Substitutions in a minibinder against a type-4 uracil-DNA glycosylase

A helical methionine offers its flexible, nonpolar side chain at this site on the type-4 uracil-DNA glycosylase from Synergistota, in company with leucines and charged residues. The starting design is an 84-residue minibinder. All structures and outcomes here are computed, with predicted complexes and their interfaces standing in for measurements of binding.

Target sequence: MNDERKLLMKLSEGERAAYKKVLWEEARSNALACRACPLADTRAKVVFGDGDPDSKLLFIGEGPGADEDAQGLPFVGKAGQLLTQILTAAGISRKEVYITNIVKCRPPENRVPSPQETVICDRHLQTQIMLIDPLLIVLLGNTPMRWILQTNEGITKLRGRWFEWRGVAVMPMFHPSYLLRNQSREKGSPKSLTWIDIQEVKRRWEEVKTAGKLSEDIFVGGRA

Starting binder: MFDDDINFKEIFRMLAPGDPDDYYDLIWIIRKLFFQRAEKGPNAEERREKYREWNYLLFLFMIIFREFYPKGMSVDDLIKFLEE

The predicted pose of the binder on its target:
Amino acid sequence: MNDERKLLMKLSEGERAAYKKVLWEEARSNALACRACPLADTRAKVVFGDGDPDSKLLFIGEGPGADEDAQGLPFVGKAGQLLTQILTAAGISRKEVYITNIVKCRPPENRVPSPQETVICDRHLQTQIMLIDPLLIVLLGNTPMRWILQTNEGITKLRGRWFEWRGVAVMPMFHPSYLLRNQSREKGSPKSLTWIDIQEVKRRWEEVKTAGKLSEDIFVGGRA
Amino acid sequence: MFDDDINFKEIFRMLAPGDPDDYYDLIWIIRKLFFQRAEKGPNAEERREKYREWNYLLFLFMIIFREFYPKGMSVDDLIKFLEE
């Protein structure tokens, strides 16, 4: 008993990785089988997430759309393809980050998830965040921004700023679906601002990959 | 390592999960309580350290649950294991 507990407290890097892999697959299986909220009645597939669960950079969107629901993968429709283009242009491989949503099941007609649906589904998201253990989170749009930061503010006011949330640096950014409807590239446009924002994300991501930790100056921008 | 003001023994007993999914809800509740306590810490650096310590403790708790729950460990057995 004491020896087992002491051994667990002194897990090697390899042992931690092995247990994380097991716990990750259990978390995925639990989400795939979940019927805890009414979205289970109308979804085709659960969309758990995609990417590298060992990444220090996590993207959180609102929820699955039609293409995501059909394929079981996040951000694969037109908005998702634009996200991939933005990441690639900034030198961020989609395979080196993790991508998920506030809710894992498609709301009917792509409506915004209700507060009740978000509360019920949040255990899956919080388990993912715990296991991924990221240093940086990007919040794509109003829904994840307002949920994570517990604010009523709008994305246009908060985008591009770093906030501290439970020891993690989080940045709200425009959702790519908003960029599809706002395609101007003029200074101050949503696309222009998104390009500024993703470059700042890339800069900080390179810093954390090198240092293994966040720079203290990142939190000057605010707290949640 | 654990915050002395939080009585985890009583929390586990009150929630007394009989289902593995109930155990995930318990972990989520405990994590929320940990983070609320960390937000009240005296300075930013200490608060960030507490968040990371508690995230690791929750990770260890999930390992303990996985290793012992299928073997018929009761809530009382889990509390006894955590006390040692």

The methionine is target Met130, and it meets Asn55 and Met62 of the binder's third helix. Nearby, binder Phe59 lies among target Arg16, Tyr19, Lys20, Leu23 and Leu131. Each mutant is compared with the template, the best design so far, which at first is the starting binder.

The first mutant changes phenylalanine 81 to tryptophan in the binder's fourth helix, where the old residue has a backbone hydrogen bond with target Arg5. Predicted binding is about the same, and the template stays. Trp81 finds no steady partner, while binder Tyr24 and Met62 gain contacts with target Arg123 and Thr127, which may offset the loss.

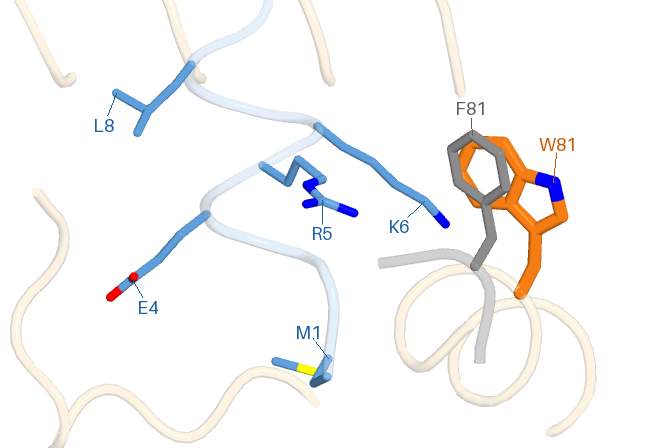
Phenylalanine 81 to tryptophan, with the old side chain gray, the new one orange, and target residues including Met1, Arg5 and Leu8 blue. In every panel, a dashed line is a polar contact in that particular model; some don't hold up in repeat predictions, and the text doesn't count them.

Two substitutions come together in the second helix: tryptophan 28 to tyrosine and arginine 31 to glutamine. Trp28 rests against target Arg123 and Gln126, while Arg31 hydrogen-bonds to Gln126 but lies near the like charge of target Arg166. The pair is expected to enhance affinity and enters the template. Tyr28 keeps the old contacts and adds a hydrogen bond to target Asp122, Gln31 only grazes Gln126 and Met130, and binder Tyr23 gains a hydrogen bond to target Glu26. Both the new hydroxyl and relief of charge repulsion could help, but their shares cannot be separated.

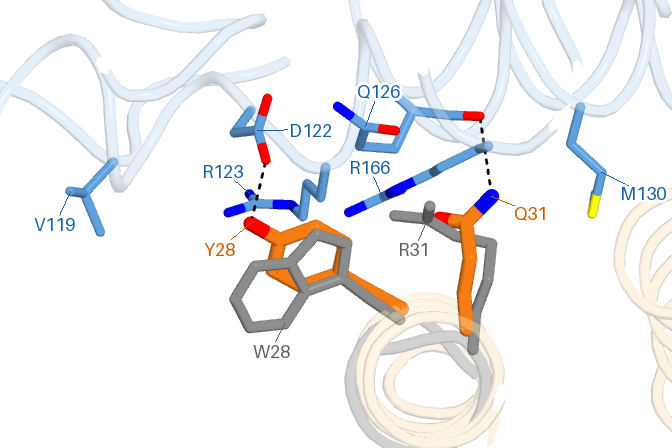
Tryptophan 28 to tyrosine and arginine 31 to glutamine, with target Asp122, Arg123, Gln126 and Arg166.

Changing tyrosine 23 to methionine, in the same helix, replaces the residue now hydrogen-bonded to target Glu26. The mutant scores level with the template and is set aside. Met23 just brushes Glu26, and several binder contacts near the target's amino terminus lapse. The tyrosine's hydrogen bond appears dispensable, perhaps because water can satisfy the glutamate equally well.

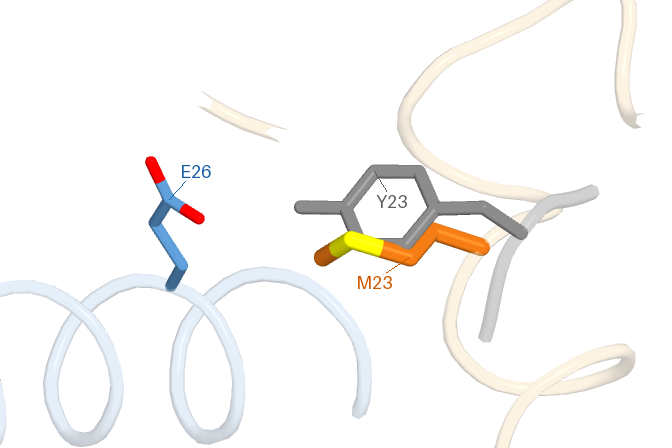
Tyrosine 23 to methionine, with target Glu26.

The substitution of aspartate 4 to leucine falls in a binder loop, at a position with no steady target contact. Little change in affinity is expected, so the template stands. Leucine makes no lasting contact either, suggesting that this position contributes little, although binder Phe81 loses touch with target Met1.

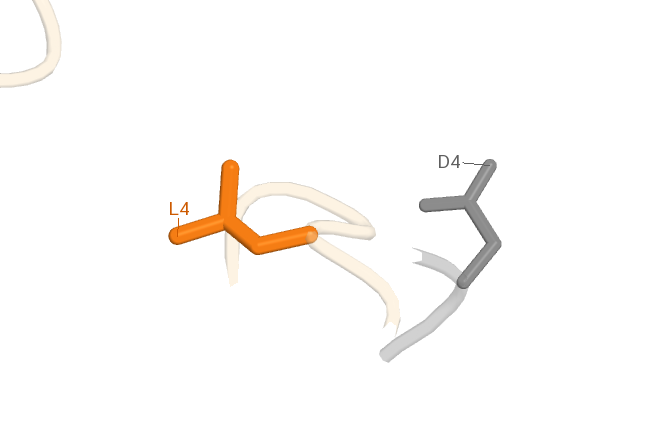
Aspartate 4 to leucine, with the old binder laid onto the new pose and no target residue close enough to draw.

In the third helix, arginine 66 to lysine alters a side chain that lies against target Val22 and forms a salt bridge with Glu26. The modelled interface is about as good as before, and arginine is retained. Lys66 preserves the salt bridge but leaves Val22. The positive charge common to both residues probably matters more than their shape.

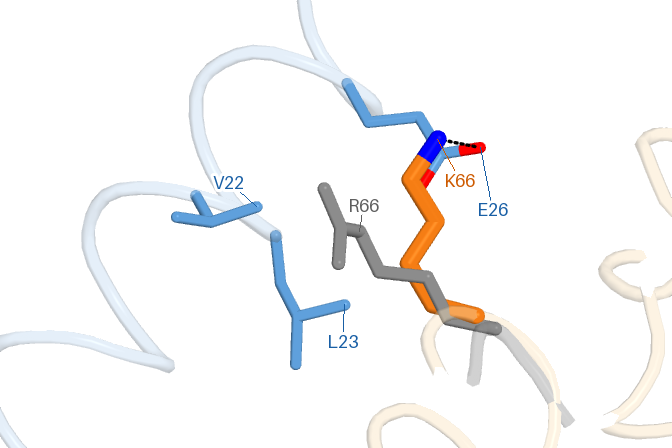
Arginine 66 to lysine, with target Val22, Leu23 and Glu26.

Isoleucine 64 to methionine, also in the third helix, concerns a residue touching target Leu8. This mutant is predicted to bind far better and becomes the template. Met64 still meets Leu8, and binder Met73 now reaches target Glu4, though some other contacts fade, including the hydrogen bond from binder Asn55 to target Asp133. An unbranched, flexible chain may settle against the leucine more comfortably, but the contacts alone do not explain so large a gain.

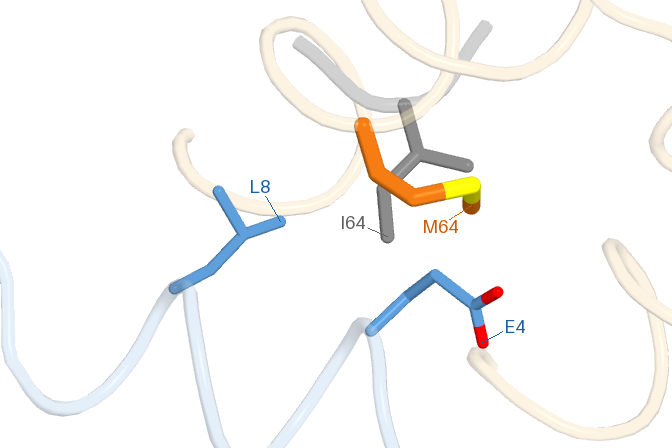
Isoleucine 64 to methionine, with target Glu4 and Leu8.

One helical turn along, glutamate 67 to glutamine neutralizes a residue lying against target Tyr19. The modelled interface deteriorates sharply, and the substitution is dropped. Gln67 adds a hydrogen bond to Tyr19, but the binder shifts: its Phe68 and Met73 leave target Glu4, and its Ile63 leaves target Leu8. The charge may help position this end of the helix, and the added hydrogen bond apparently cannot pay for the rearrangement.

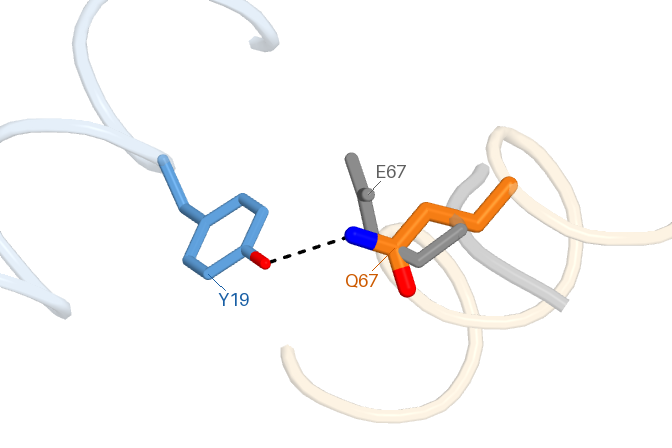
Glutamate 67 to glutamine, with target Tyr19.

The next mutant, isoleucine 63 to valine, shortens a third-helix side chain that touches target Leu8 and Tyr19. It scores far below the template and is not kept. Valine reaches both partners, while binder Met73 trades target Glu4 for Met1 and binder Arg47 approaches the like charge of target Arg223. The smaller side chain may fill its space less snugly, though the contacts do not establish this.

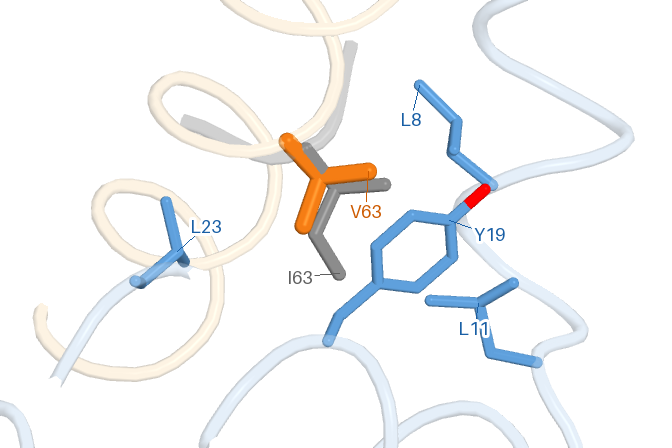
Isoleucine 63 to valine, with target Leu8, Leu11, Tyr19 and Leu23.

Earlier in that helix, arginine 48 to isoleucine is combined with tyrosine 51 to lysine. Arg48 forms salt bridges with target Glu164 and Glu216 and touches Gly167 and Phe219; Tyr51 lies over target Arg166 and Gly167. Together the substitutions are expected to reduce affinity greatly, and neither is adopted. Ile48 retains the packing but cannot form salt bridges, while Lys51 makes its own with Glu164. That replacement seems insufficient, although the pair cannot show which substitution is responsible.

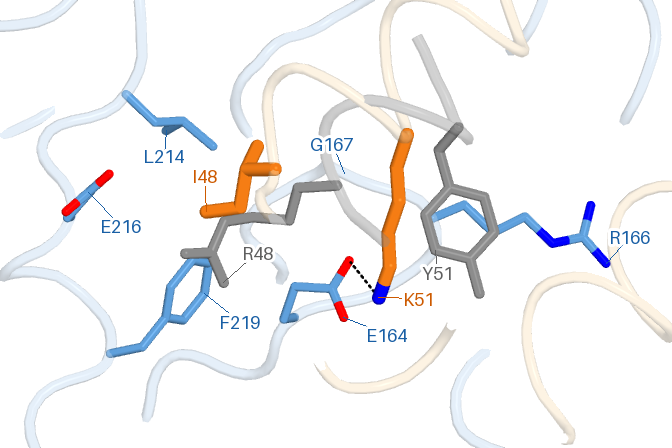
Arginine 48 to isoleucine and tyrosine 51 to lysine, with target Glu164, Arg166, Gly167, Glu216 and Phe219.

Arginine 48 to isoleucine is then made alone, again replacing the partner of target Glu164 and Glu216. It is predicted to impair binding, though less severely than the pair, and Arg48 stays. Ile48 touches target Gly167 and Phe219, and binder Arg47 takes up a salt bridge with Glu164. The acidic patch thus appears to favor a positive charge at position 48. The milder loss also suggests that replacing Tyr51 adds a cost, at least alongside Ile48.

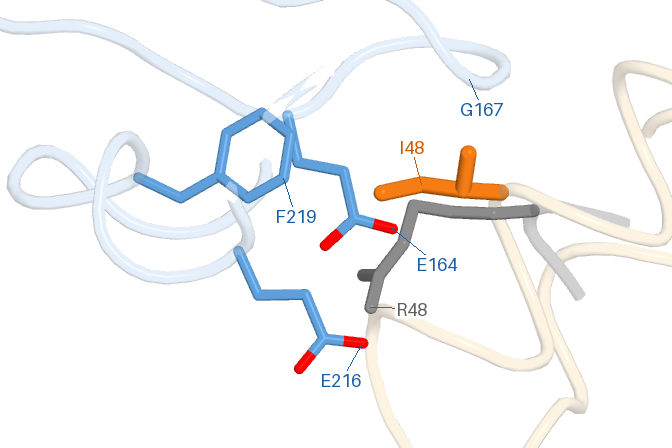
Arginine 48 to isoleucine, with target Glu164, Gly167, Glu216 and Phe219.

Glutamate 45 to lysine reverses the charge of a third-helix residue with no steady target contact. The modelled interface improves, and Lys45 joins the template. The lysine has no steady partner either, so contacts do not account for the gain. Since it sits a turn from binder Arg48, a longer-range attraction to the target's acidic patch is one possibility.

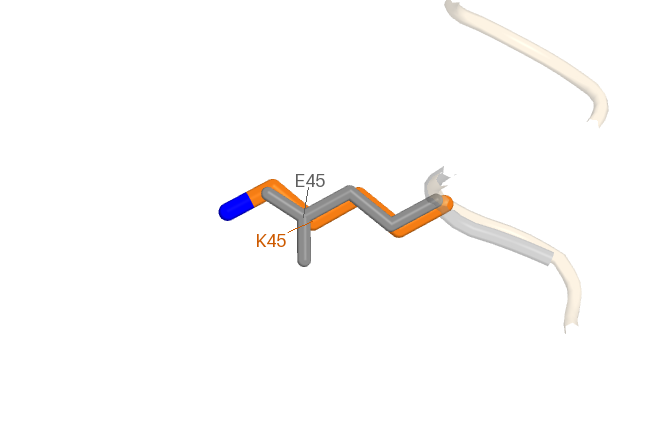
Glutamate 45 to lysine, with no target residue close enough to draw.

Another double mutant carries isoleucine 27 to valine in the second helix and leucine 57 to valine in the third. Ile27 has no steady target contact, and Leu57 only skims target Arg5. The mutant is predicted to bind much worse and is discarded. Val27 meets target Met130 and Val57 has no steady partner, while hydrogen bonds from binder Gln31 to target Gln126 and binder Phe81 to target Arg5 disappear. Smaller side chains may disturb the binder's own helix packing, but neither substitution can be singled out.

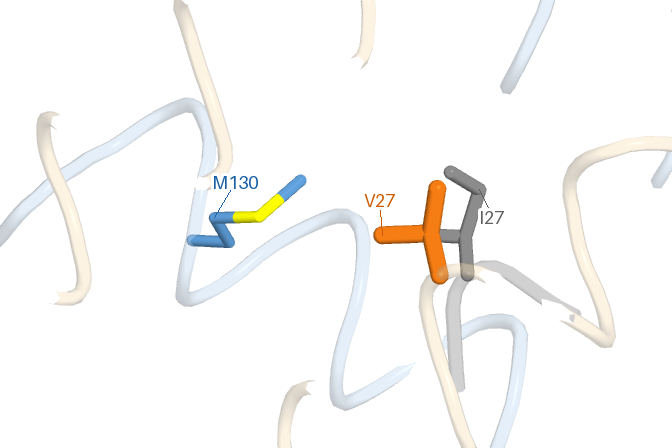
Isoleucine 27 to valine, with target Met130.

Aspartate 3 to lysine reverses a charge in the binder's amino-terminal loop, where the aspartate has no lasting target contact. Predicted affinity is essentially unchanged, and so is the template. Lys3 likewise has no partner, although binder Glu84 gains a salt bridge with target Arg5. Added positive charge, it seems, does not help everywhere.

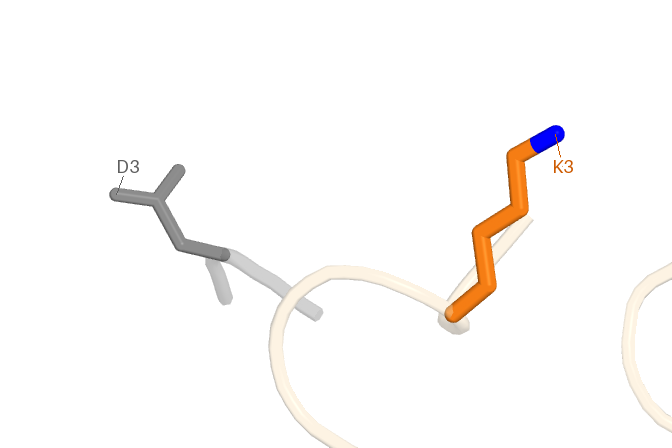
Aspartate 3 to lysine, with the old binder laid onto the new pose and no target residue near enough to draw.

In the second helix, tyrosine 24 to threonine replaces a ring that lies against target Ala27 and Asn30, its residue also hydrogen-bonding to the Ala27 backbone. A large reduction in affinity is expected, and tyrosine remains. Thr24 hydrogen-bonds to Asn30 and touches target Arg123, but loses Ala27. Threonine keeps a hydroxyl yet probably lacks the reach and broad surface that suit this spot.

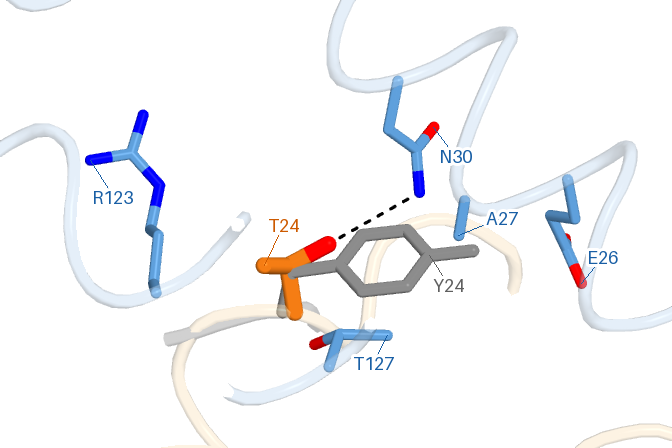
Tyrosine 24 to threonine, with target Ala27, Asn30 and Arg123.

Phenylalanine 81 to tryptophan returns on the present template, where Phe81 touches target Met1, Arg5 and Leu8 and has its backbone hydrogen bond with Arg5. This time the mutant scores far below the template, which is retained. Trp81 keeps only a packing contact with Arg5, and binder Met73 leaves target Glu4. Phenylalanine is more fully engaged than in the starting design, which may explain why a once tolerated substitution is now costly.

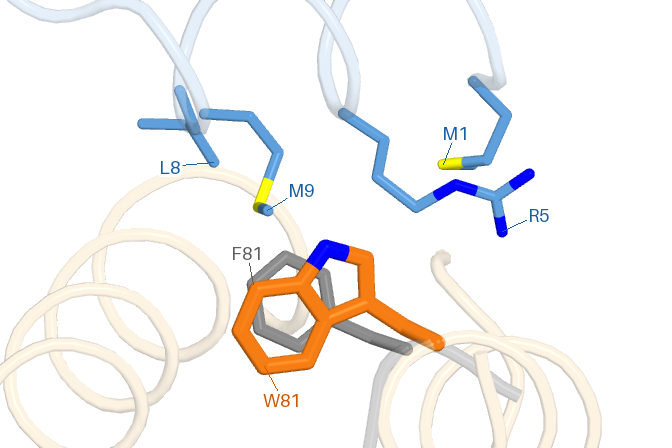
Phenylalanine 81 to tryptophan, with target Met1, Arg5, Leu8 and Met9.

Isoleucine 63 to valine is also repeated, with the isoleucine now resting against target Tyr19. Binding is again predicted to be far worse, and Ile63 stays. Val63 touches Tyr19 and Leu8, while binder Phe59 gains Tyr19 and loses target Leu131. The loss on both templates suggests that isoleucine's extra carbon matters, even though valine is not short of partners.

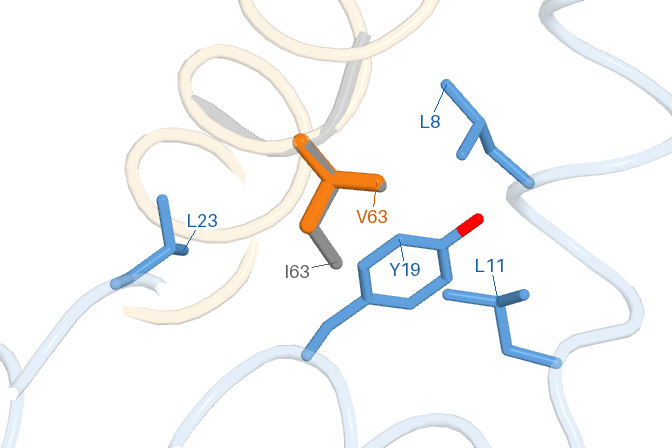
Isoleucine 63 to valine, with target Leu8, Leu11, Tyr19 and Leu23.

The best design therefore carries tryptophan 28 to tyrosine, arginine 31 to glutamine, glutamate 45 to lysine and isoleucine 64 to methionine. Its interface is confidently modelled, and it is predicted to bind far better than the starting design.

Final binder: MFDDDINFKEIFRMLAPGDPDDYYDLIYIIQKLFFQRAEKGPNAKERREKYREWNYLLFLFMIMFREFYPKGMSVDDLIKFLEE

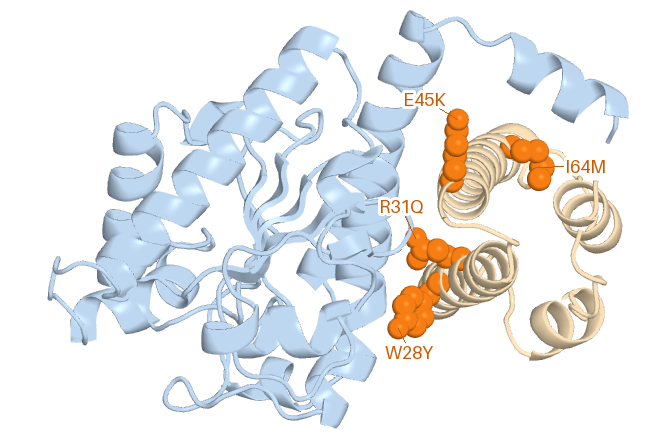
The whole final complex, with the target pale blue, the binder pale orange and the side chains that differ from the start as orange spheres.

Against this target, the predictions favor well-fitted nonpolar side chains around its Leu8 and Tyr19: binder Met64, Ile63 and Phe81, with Glu67 beside the tyrosine. Binder Asn55, Leu58, Phe59 and Met62 cover the patch around target Met130 and Leu23, although no mutant tests them. On the second helix, the models favor Tyr24 against target Ala27 and Asn30, and Tyr28 together with neutral Gln31 near target Asp122 and Gln126. Target Glu164 and Glu216 are best served by binder Arg48, with Tyr51 and Lys45 nearby, while target Glu26 accepts arginine or lysine at binder position 66.

The predictions argue against shortening binder Ile63 or Tyr24, neutralizing Arg48 or Glu67, enlarging Phe81 once it is well seated, and placing valines at both 27 and 57. They also caution against trusting a new hydrogen bond or salt bridge that comes at the expense of the existing fit.